# Substitutions in a minibinder against ribosomal protein eS24

The target was small ribosomal subunit protein eS24 from an unclassified Candidatus Bathyarchaeota archaeon.

Target sequence: MDIEVLEEFYNPLLERREVRFQVKHPGSATPERFKVRQALREVFNVDLDRLFILRLVTKTGMNVSEGICHIYENPENVKYLVPRHIYVKNLPPEERAKLKEAR

Starting binder sequence: NKEEERREEIMRKIFIQLISKRRLNEKLEDYELDEVRELLWFKAKDKGMSEEEAEEFADRQLKRVLEIVDSGGKEEDWVALLNQ

Structure prediction before any mutation:
Amino acid sequence: MDIEVLEEFYNPLLERREVRFQVKHPGSATPERFKVRQALREVFNVDLDRLFILRLVTKTGMNVSEGICHIYENPENVKYLVPRHIYVKNLPPEERAKLKEAR
Amino acid sequence: NKEEERREEIMRKIFIQLISKRRLNEKLEDYELDEVRELLWFKAKDKGMSEEEAEEFADRQLKRVLEIVDSGGKEEDWVALLNQ
Repeated sequence: MDIEVLEEFYNPLLERREVRFQVKHPGSATPERFKVRQALREVFNVDLDRLFILRLVTKTGMNVSEGICHIYENPENVKYLVPRHIYVKNLPPEERAKLKEAR
Repeated sequence: NKEEERREEIMRKIFIQLISKRRLNEKLEDYELDEVRELLWFKAKDKGMSEEEAEEFADRQLKRVLEIVDSGGKEEDWVALLNQ
């Protein structure tokens, strides 16, 4: 998969980078969200605990997905600014399965 | 306590952002609404509400937040909301 950064805005009030990006995945279905998160980590060279995907949507009939991610300057702010359901969606699949079973 | 104070500080910052976006006629994203709702939910839990009560509180207060934002929002309006 290939990542293209479309726009980036620094939010000084919330101390985070707000990124709009595109994923090209020829011959593949929509990539798994955690795989995209790992690819974004490599693009931005930041730890995963600072990077969260808020939206990832595949264009109808296309091998391209568009998304939004936030990169936090201070990972301590994540627990206040990343809603629980979004945080869970960003976990590795095995970690999400563990949380689903514990419910 | 420090957790409550930090959440209130972040809530004030989010209100400032929402009012600014409204003035610029920018669309609010679903995740932005989720951010506000989540902080309101935690505020309810800090007040000792049950999970069911906190859900209702968060939904009700989110509606009030959006009304304040849509009306052009003043400092006294969101300060009043934070004190509930």

All structures and outcomes described here were computed predictions, not laboratory measurements.

## Contacts along the two helices

With the binder substitutions Glu3Arg, Ile10Leu and Glu35Arg, predicted association with the target deteriorated sharply. In helix 1, Glu3 had paired with target Lys79, and Ile10 had rested on target Tyr80 and Leu81. In helix 2, Glu35 had paired with target Arg16. The variant could not be placed reliably, perhaps because two attractions had become repulsions. The starting design remained the reference, the best design so far.

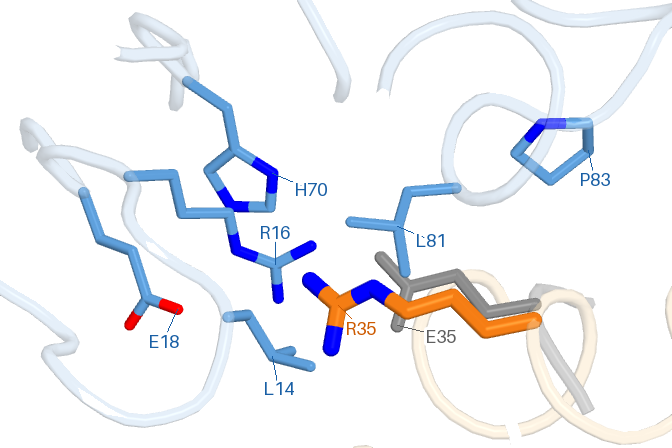
Glu35Arg, overlaid on the earlier pose near target Arg16 and Pro83, with the old side chain gray, the new one orange and target residues blue. The close-ups each come from a single predicted structure, whose polar contacts are dashed; the text counts only contacts that most of the models share.

The variant carrying Lys13His, in helix 1, was predicted to bind less well than the reference and was dropped. Histidine kept lysine's packing against target Leu13 and added a hydrogen bond to its backbone. Elsewhere, binder Arg6 gained a salt bridge to target Glu15, while binder Trp41 left target Arg84. These mixed changes did not clearly explain the decline.

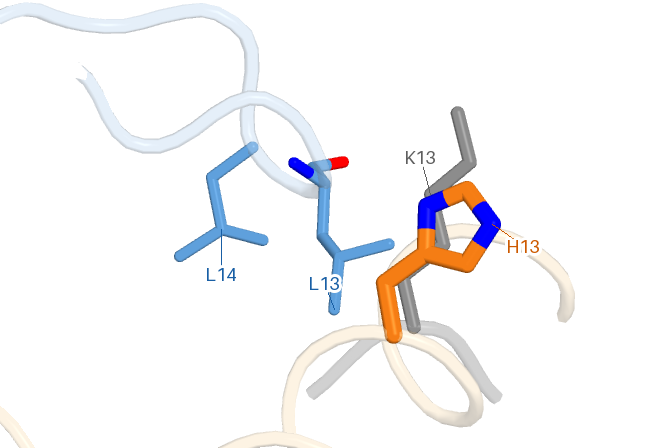
Lys13His beside target Leu13 and Leu14.

Once Asp46Ala was in the sequence, predicted affinity was higher, and this variant became the reference. Neither residue made steady contact with the target, so the interface offered no explanation. Alanine favors helices more than aspartate does and may have stabilized helix 2.

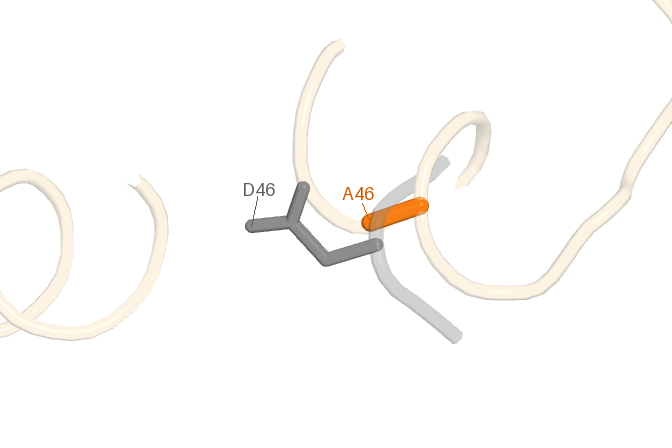
Asp46Ala, with no target residue close enough to be drawn.

For Arg6Glu, Glu35Ile and Glu38Asn together, the prediction was greatly reduced binding, and the set was discarded. Arg6 had hydrogen-bonded to target Asn77, while Glu35 and Glu38 had formed salt bridges with target Arg16 and Arg84, respectively. No dependable bound arrangement emerged, and the loss could not be assigned to one substitution.

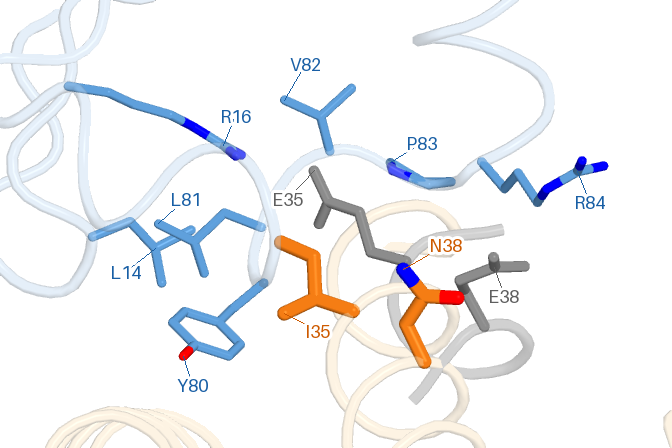
Glu38Asn and Glu35Ile near target Arg16, Pro83 and Arg84.

## Helix 1 beside target Asn77 and Tyr80

With Arg6Tyr and Lys13Leu, modelled association weakened greatly, and the reference stood. Tyr6 still lay against target Tyr80 but lacked arginine's hydrogen bond to target Asn77. Leu13 of the binder only grazed target Leu13 and Leu14, whereas lysine had packed against the former. Either loss could have mattered.

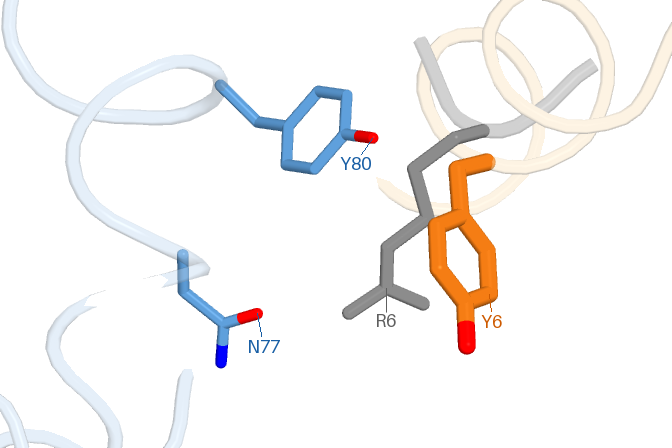
Arg6Tyr beside target Asn77 and Tyr80.

The variant carrying Arg6Leu alone fell far short of the reference in predicted binding. Leucine, too, preserved the packing against target Tyr80, but its hydrocarbon side chain could not hydrogen-bond to target Asn77. In this background, at least, arginine's polar tip appeared valuable, and Arg6 stayed.

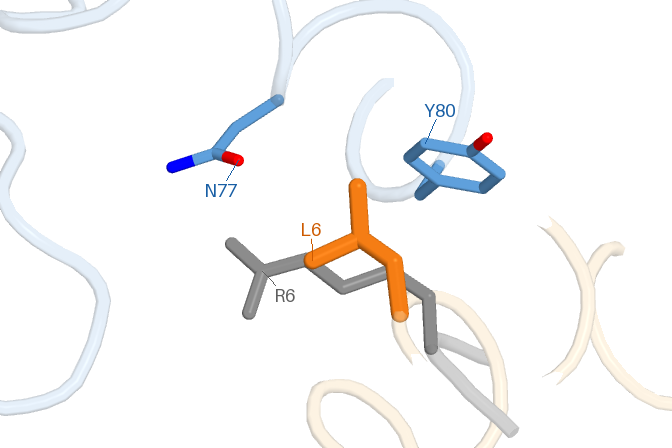
Arg6Leu beside target Asn77 and Tyr80.

## Helix 2 beside target Arg16 and Pro83

Once Glu8Tyr, Glu35Gln and Glu38Asn were introduced, expected affinity rose, and all three were carried forward. Gln35 replaced the salt bridge to target Arg16 with a hydrogen bond and shifted its packing from target Pro83 to Leu81. Asn38 gave up target Arg84 and bonded to the backbone of target Lys79 and Tyr80. Tyr8, in helix 1, made no steady contact, like the glutamate before it. Neutral amides may have suited this surface better, although Glu38Asn had also appeared in a much poorer combination.

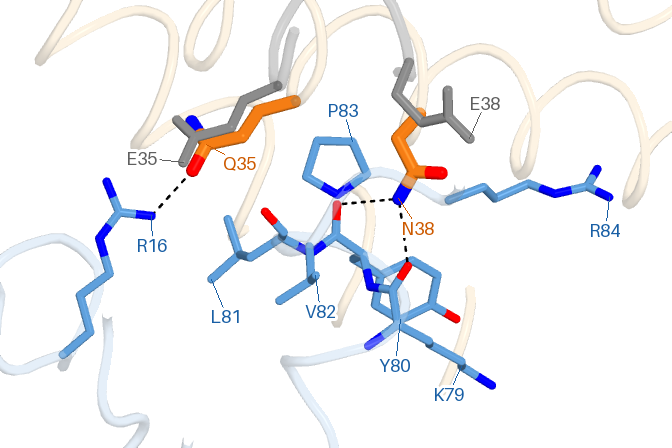
Glu38Asn and Glu35Gln among target Arg16, Lys79, Tyr80, Leu81 and Arg84.

Asp34Thr and Gln35Glu came next, and the prediction was much weaker binding. Thr34 still touched target Pro83 but lost aspartate's packing and hydrogen bond with target His85. Glu35 recovered the salt bridge to target Arg16 while leaving target Leu81. The restored charge pair apparently could not offset these losses, and neither substitution was kept.

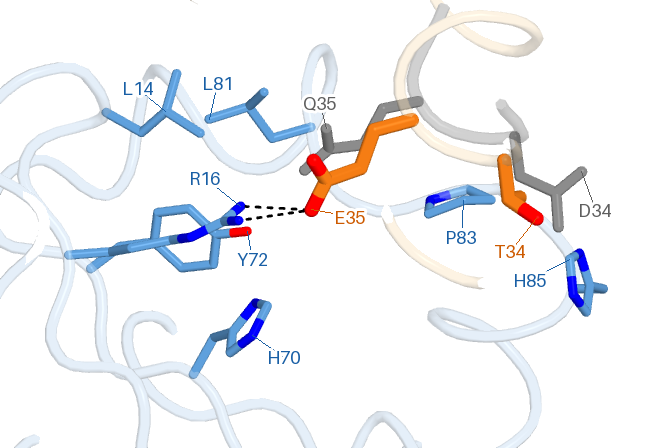
Gln35Glu and Asp34Thr near target Arg16, Leu81, Pro83 and His85.

With Ile10Leu and Gln35Thr, computed association improved, giving a new reference. Leu10 contacted target Asn77, Tyr80 and Leu81, just as isoleucine had. Thr35 stayed against target Leu81 and hydrogen-bonded to its backbone instead of to target Arg16, while binder Arg7 gained a bond to target Tyr80. A short hydroxyl side chain may have fitted closely against the backbone, but its effect was not separated from leucine's.

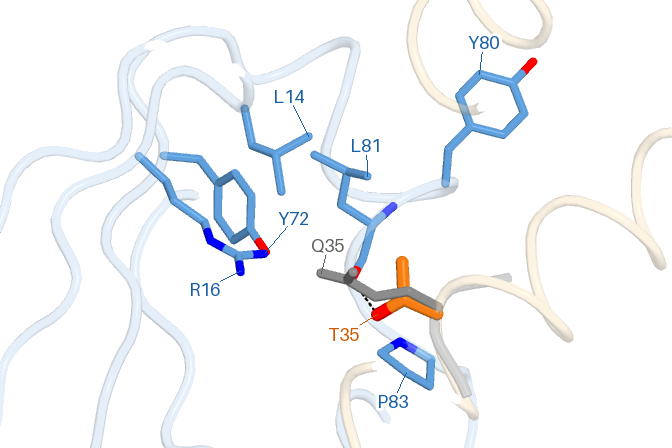
Gln35Thr near target Arg16, Tyr80 and Leu81.

## The target's Leu13 loop and Tyr80 ring

The variant carrying Gln17Asn, in helix 1, roughly matched the reference in predicted binding and was not adopted. The shorter amide preserved the hydrogen bond to target Asn11, suggesting that this contact tolerated either length.

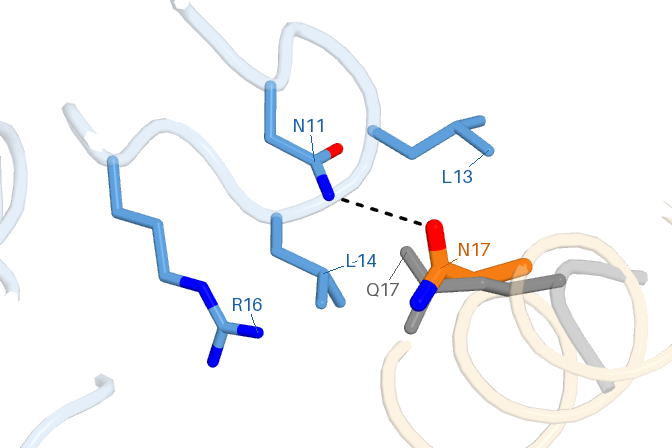
Gln17Asn beside target Asn11 and Leu13.

Once Phe42Val was placed in helix 2, predicted affinity was far lower, so phenylalanine stayed. Both side chains contacted target Tyr80, but with valine, binder Arg7 lost its hydrogen bond to that tyrosine and binder Arg6 no longer packed against target Glu76. The larger aromatic ring may have helped seat both helices around target Tyr80.

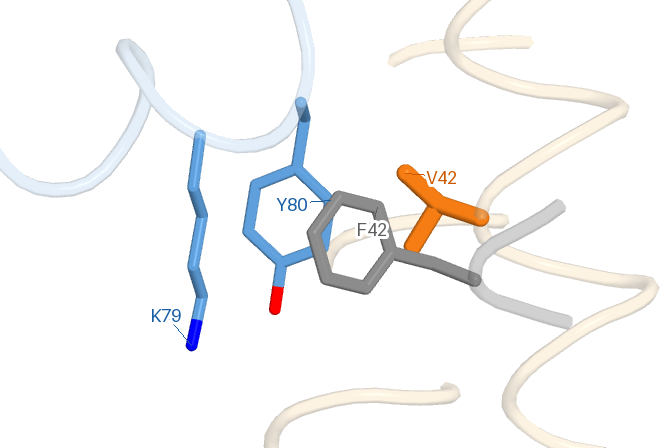
Phe42Val beside target Lys79 and Tyr80.

For Glu3Leu with Lys13Val, the prediction was a large loss of binding, and the pair was rejected. Leu3 forfeited the salt bridge to target Lys79 and the hydrogen bond to target Tyr80, from which binder Arg7 also disengaged. Val13 touched target Leu14 as well as Leu13, but the added nonpolar contact apparently did not compensate.

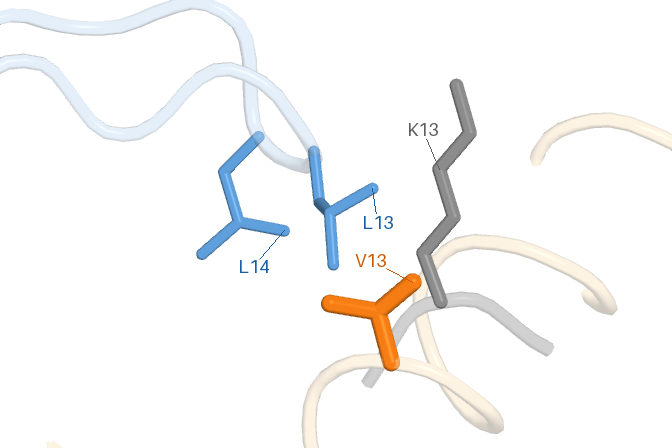
Lys13Val beside target Leu13 and Leu14.

## The target's strands and neighboring surfaces

With Lys13Glu and Tyr31Phe, modelled association declined, leaving the reference unchanged. Glu13 still rested on target Leu13. In helix 2, Phe31 kept tyrosine's contacts with target Leu54 and His70 and added target Ile68. However, binder Glu3 and Arg7 both lost hydrogen bonds to target Tyr80. Whether the reversed charge or the missing hydroxyl was responsible remained unresolved.

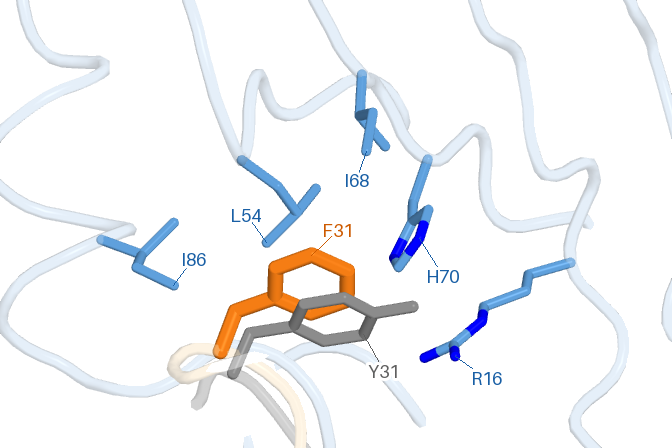
Tyr31Phe against target Leu54, Ile68 and His70.

The variant carrying Arg6Leu, Asp34Glu and Leu39Ile was predicted to bind about as well as the reference, which was retained. Leu6 lost target Glu76 and Asn77 but kept target Tyr80. Glu34 packed against target Pro83 and His85 without the former hydrogen bond, and Ile39, like leucine, touched target Tyr80. Since Arg6Leu alone had been very costly earlier, its effect probably depended on the surrounding sequence.

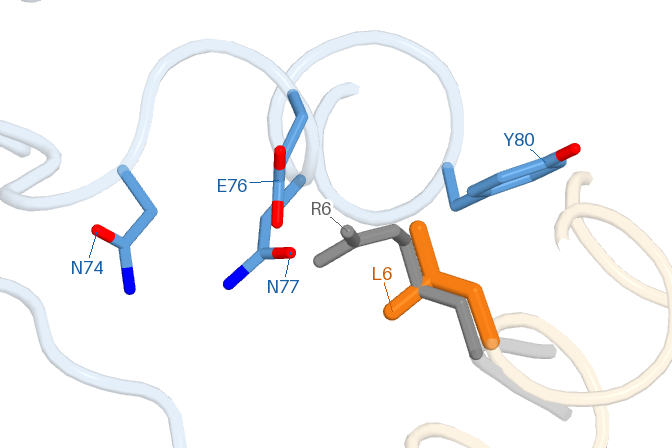
Arg6Leu near target Glu76, Asn77 and Tyr80.

Once Leu10Ile, Thr35Glu and Asn38Glu had restored three starting residues, expected affinity was much lower, and the reversions were discarded. Glu35 regained target Arg16, and Glu38 returned to target Arg84. The backbone hydrogen bonds to target Lys79, Tyr80 and Leu81 disappeared, Ile10 lacked the contact with target Asn77, and binder Phe42 left target Tyr80. This suggested that a close fit around that tyrosine was worth more than the salt bridge.

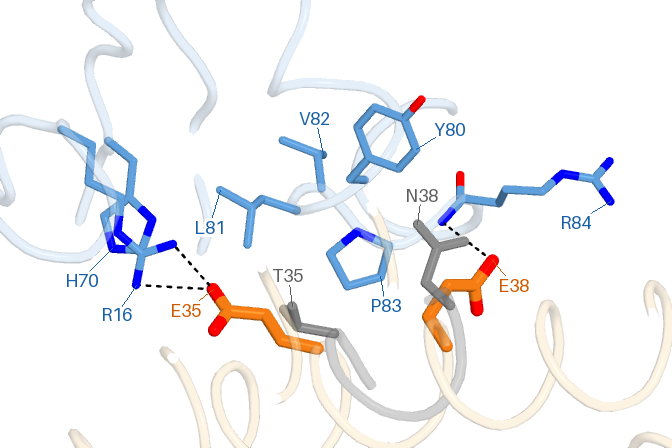
Asn38Glu and Thr35Glu near target Arg16, Tyr80, Leu81 and Arg84.

For Ile14Val, in helix 1, the prediction was essentially unchanged binding, and isoleucine stayed. Both residues only brushed target Leu14 and Leu81, so removing one carbon probably sacrificed little.

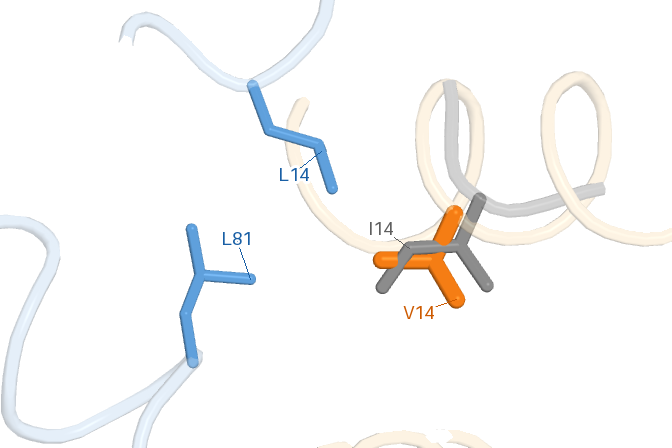
Ile14Val near target Leu14 and Leu81.

With Glu3Ala, Tyr31Trp and Leu39Phe, computed association fell steeply, and none was kept. Ala3 could make neither of glutamate's polar contacts with target Lys79 and Tyr80. Trp31 retained target Leu54 and His70 as partners, whereas Phe39 lost leucine's contact with target Tyr80. Binder Arg7 and Asn38 also lost hydrogen bonds nearby, pointing to a disturbed Tyr80 site without singling out a cause.

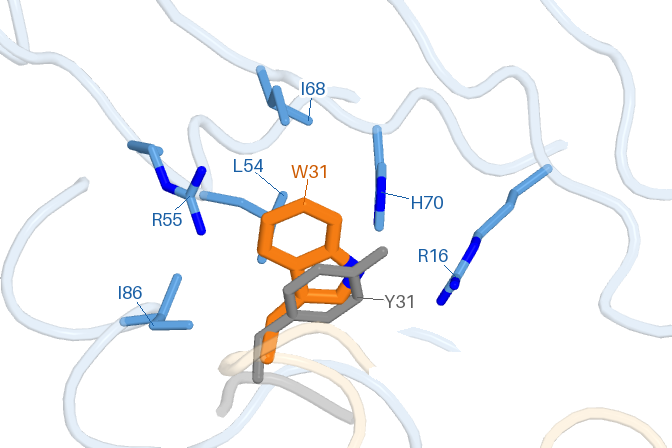
Tyr31Trp against target Leu54 and His70.

The variant carrying Gln17Ala underperformed the reference in predicted binding and was set aside. Alanine lost the hydrogen bond to target Asn11 and scarcely reached target Leu13. Together with the tolerance for asparagine, this implied that the amide group was the useful feature.

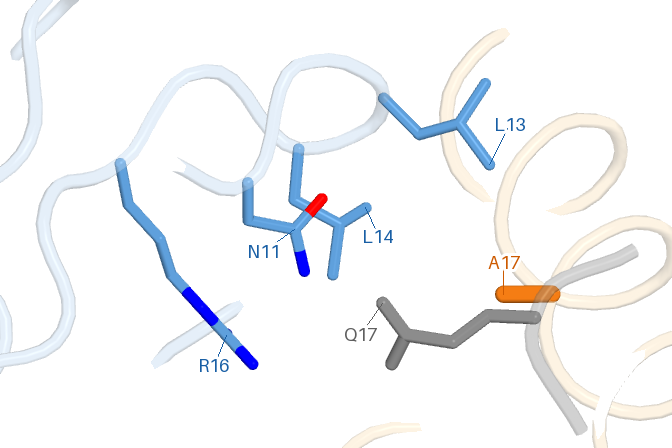
Gln17Ala beside target Asn11 and Leu13.

## The interface as a whole

The best design combined Glu8Tyr, Ile10Leu, Glu35Thr, Glu38Asn and Asp46Ala. It was predicted to bind far better than the starting design, and its interface was modelled with confidence.

Final binder sequence: NKEEERRYELMRKIFIQLISKRRLNEKLEDYELDTVRNLLWFKAKAKGMSEEEAEEFADRQLKRVLEIVDSGGKEEDWVALLNQ

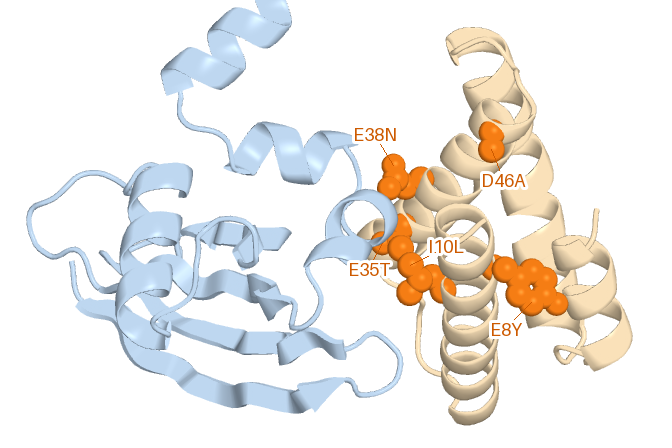
The final complex, with the target pale blue, the binder pale orange and side chains that differ from the start as orange spheres.

The predictions favored a binder that surrounded target Tyr80. Binder Leu10, Leu39 and Phe42 supplied nonpolar packing, Glu3 and Arg7 supplied hydrogen bonds, and Glu3 also paired with target Lys79. Arg6 reached target Asn77, although it was replaceable in one combination. At binder positions 35 and 38, the favored residues were short, neutral and able to bond to the target backbone, with the caveat that they were only tested alongside other substitutions.

Around this center, the favored design kept an amide at position 17 for target Asn11, lysine at 13 against target Leu13, tyrosine at 31 over target Leu54 and His70, and an acidic residue at 34 beside target His85. The predictions argued against shrinking Phe42 to valine or removing the amide at 17. Less directly, they disfavored replacing Glu3 or Lys13, and returning glutamates to positions 35 and 38 merely because target arginines lay nearby.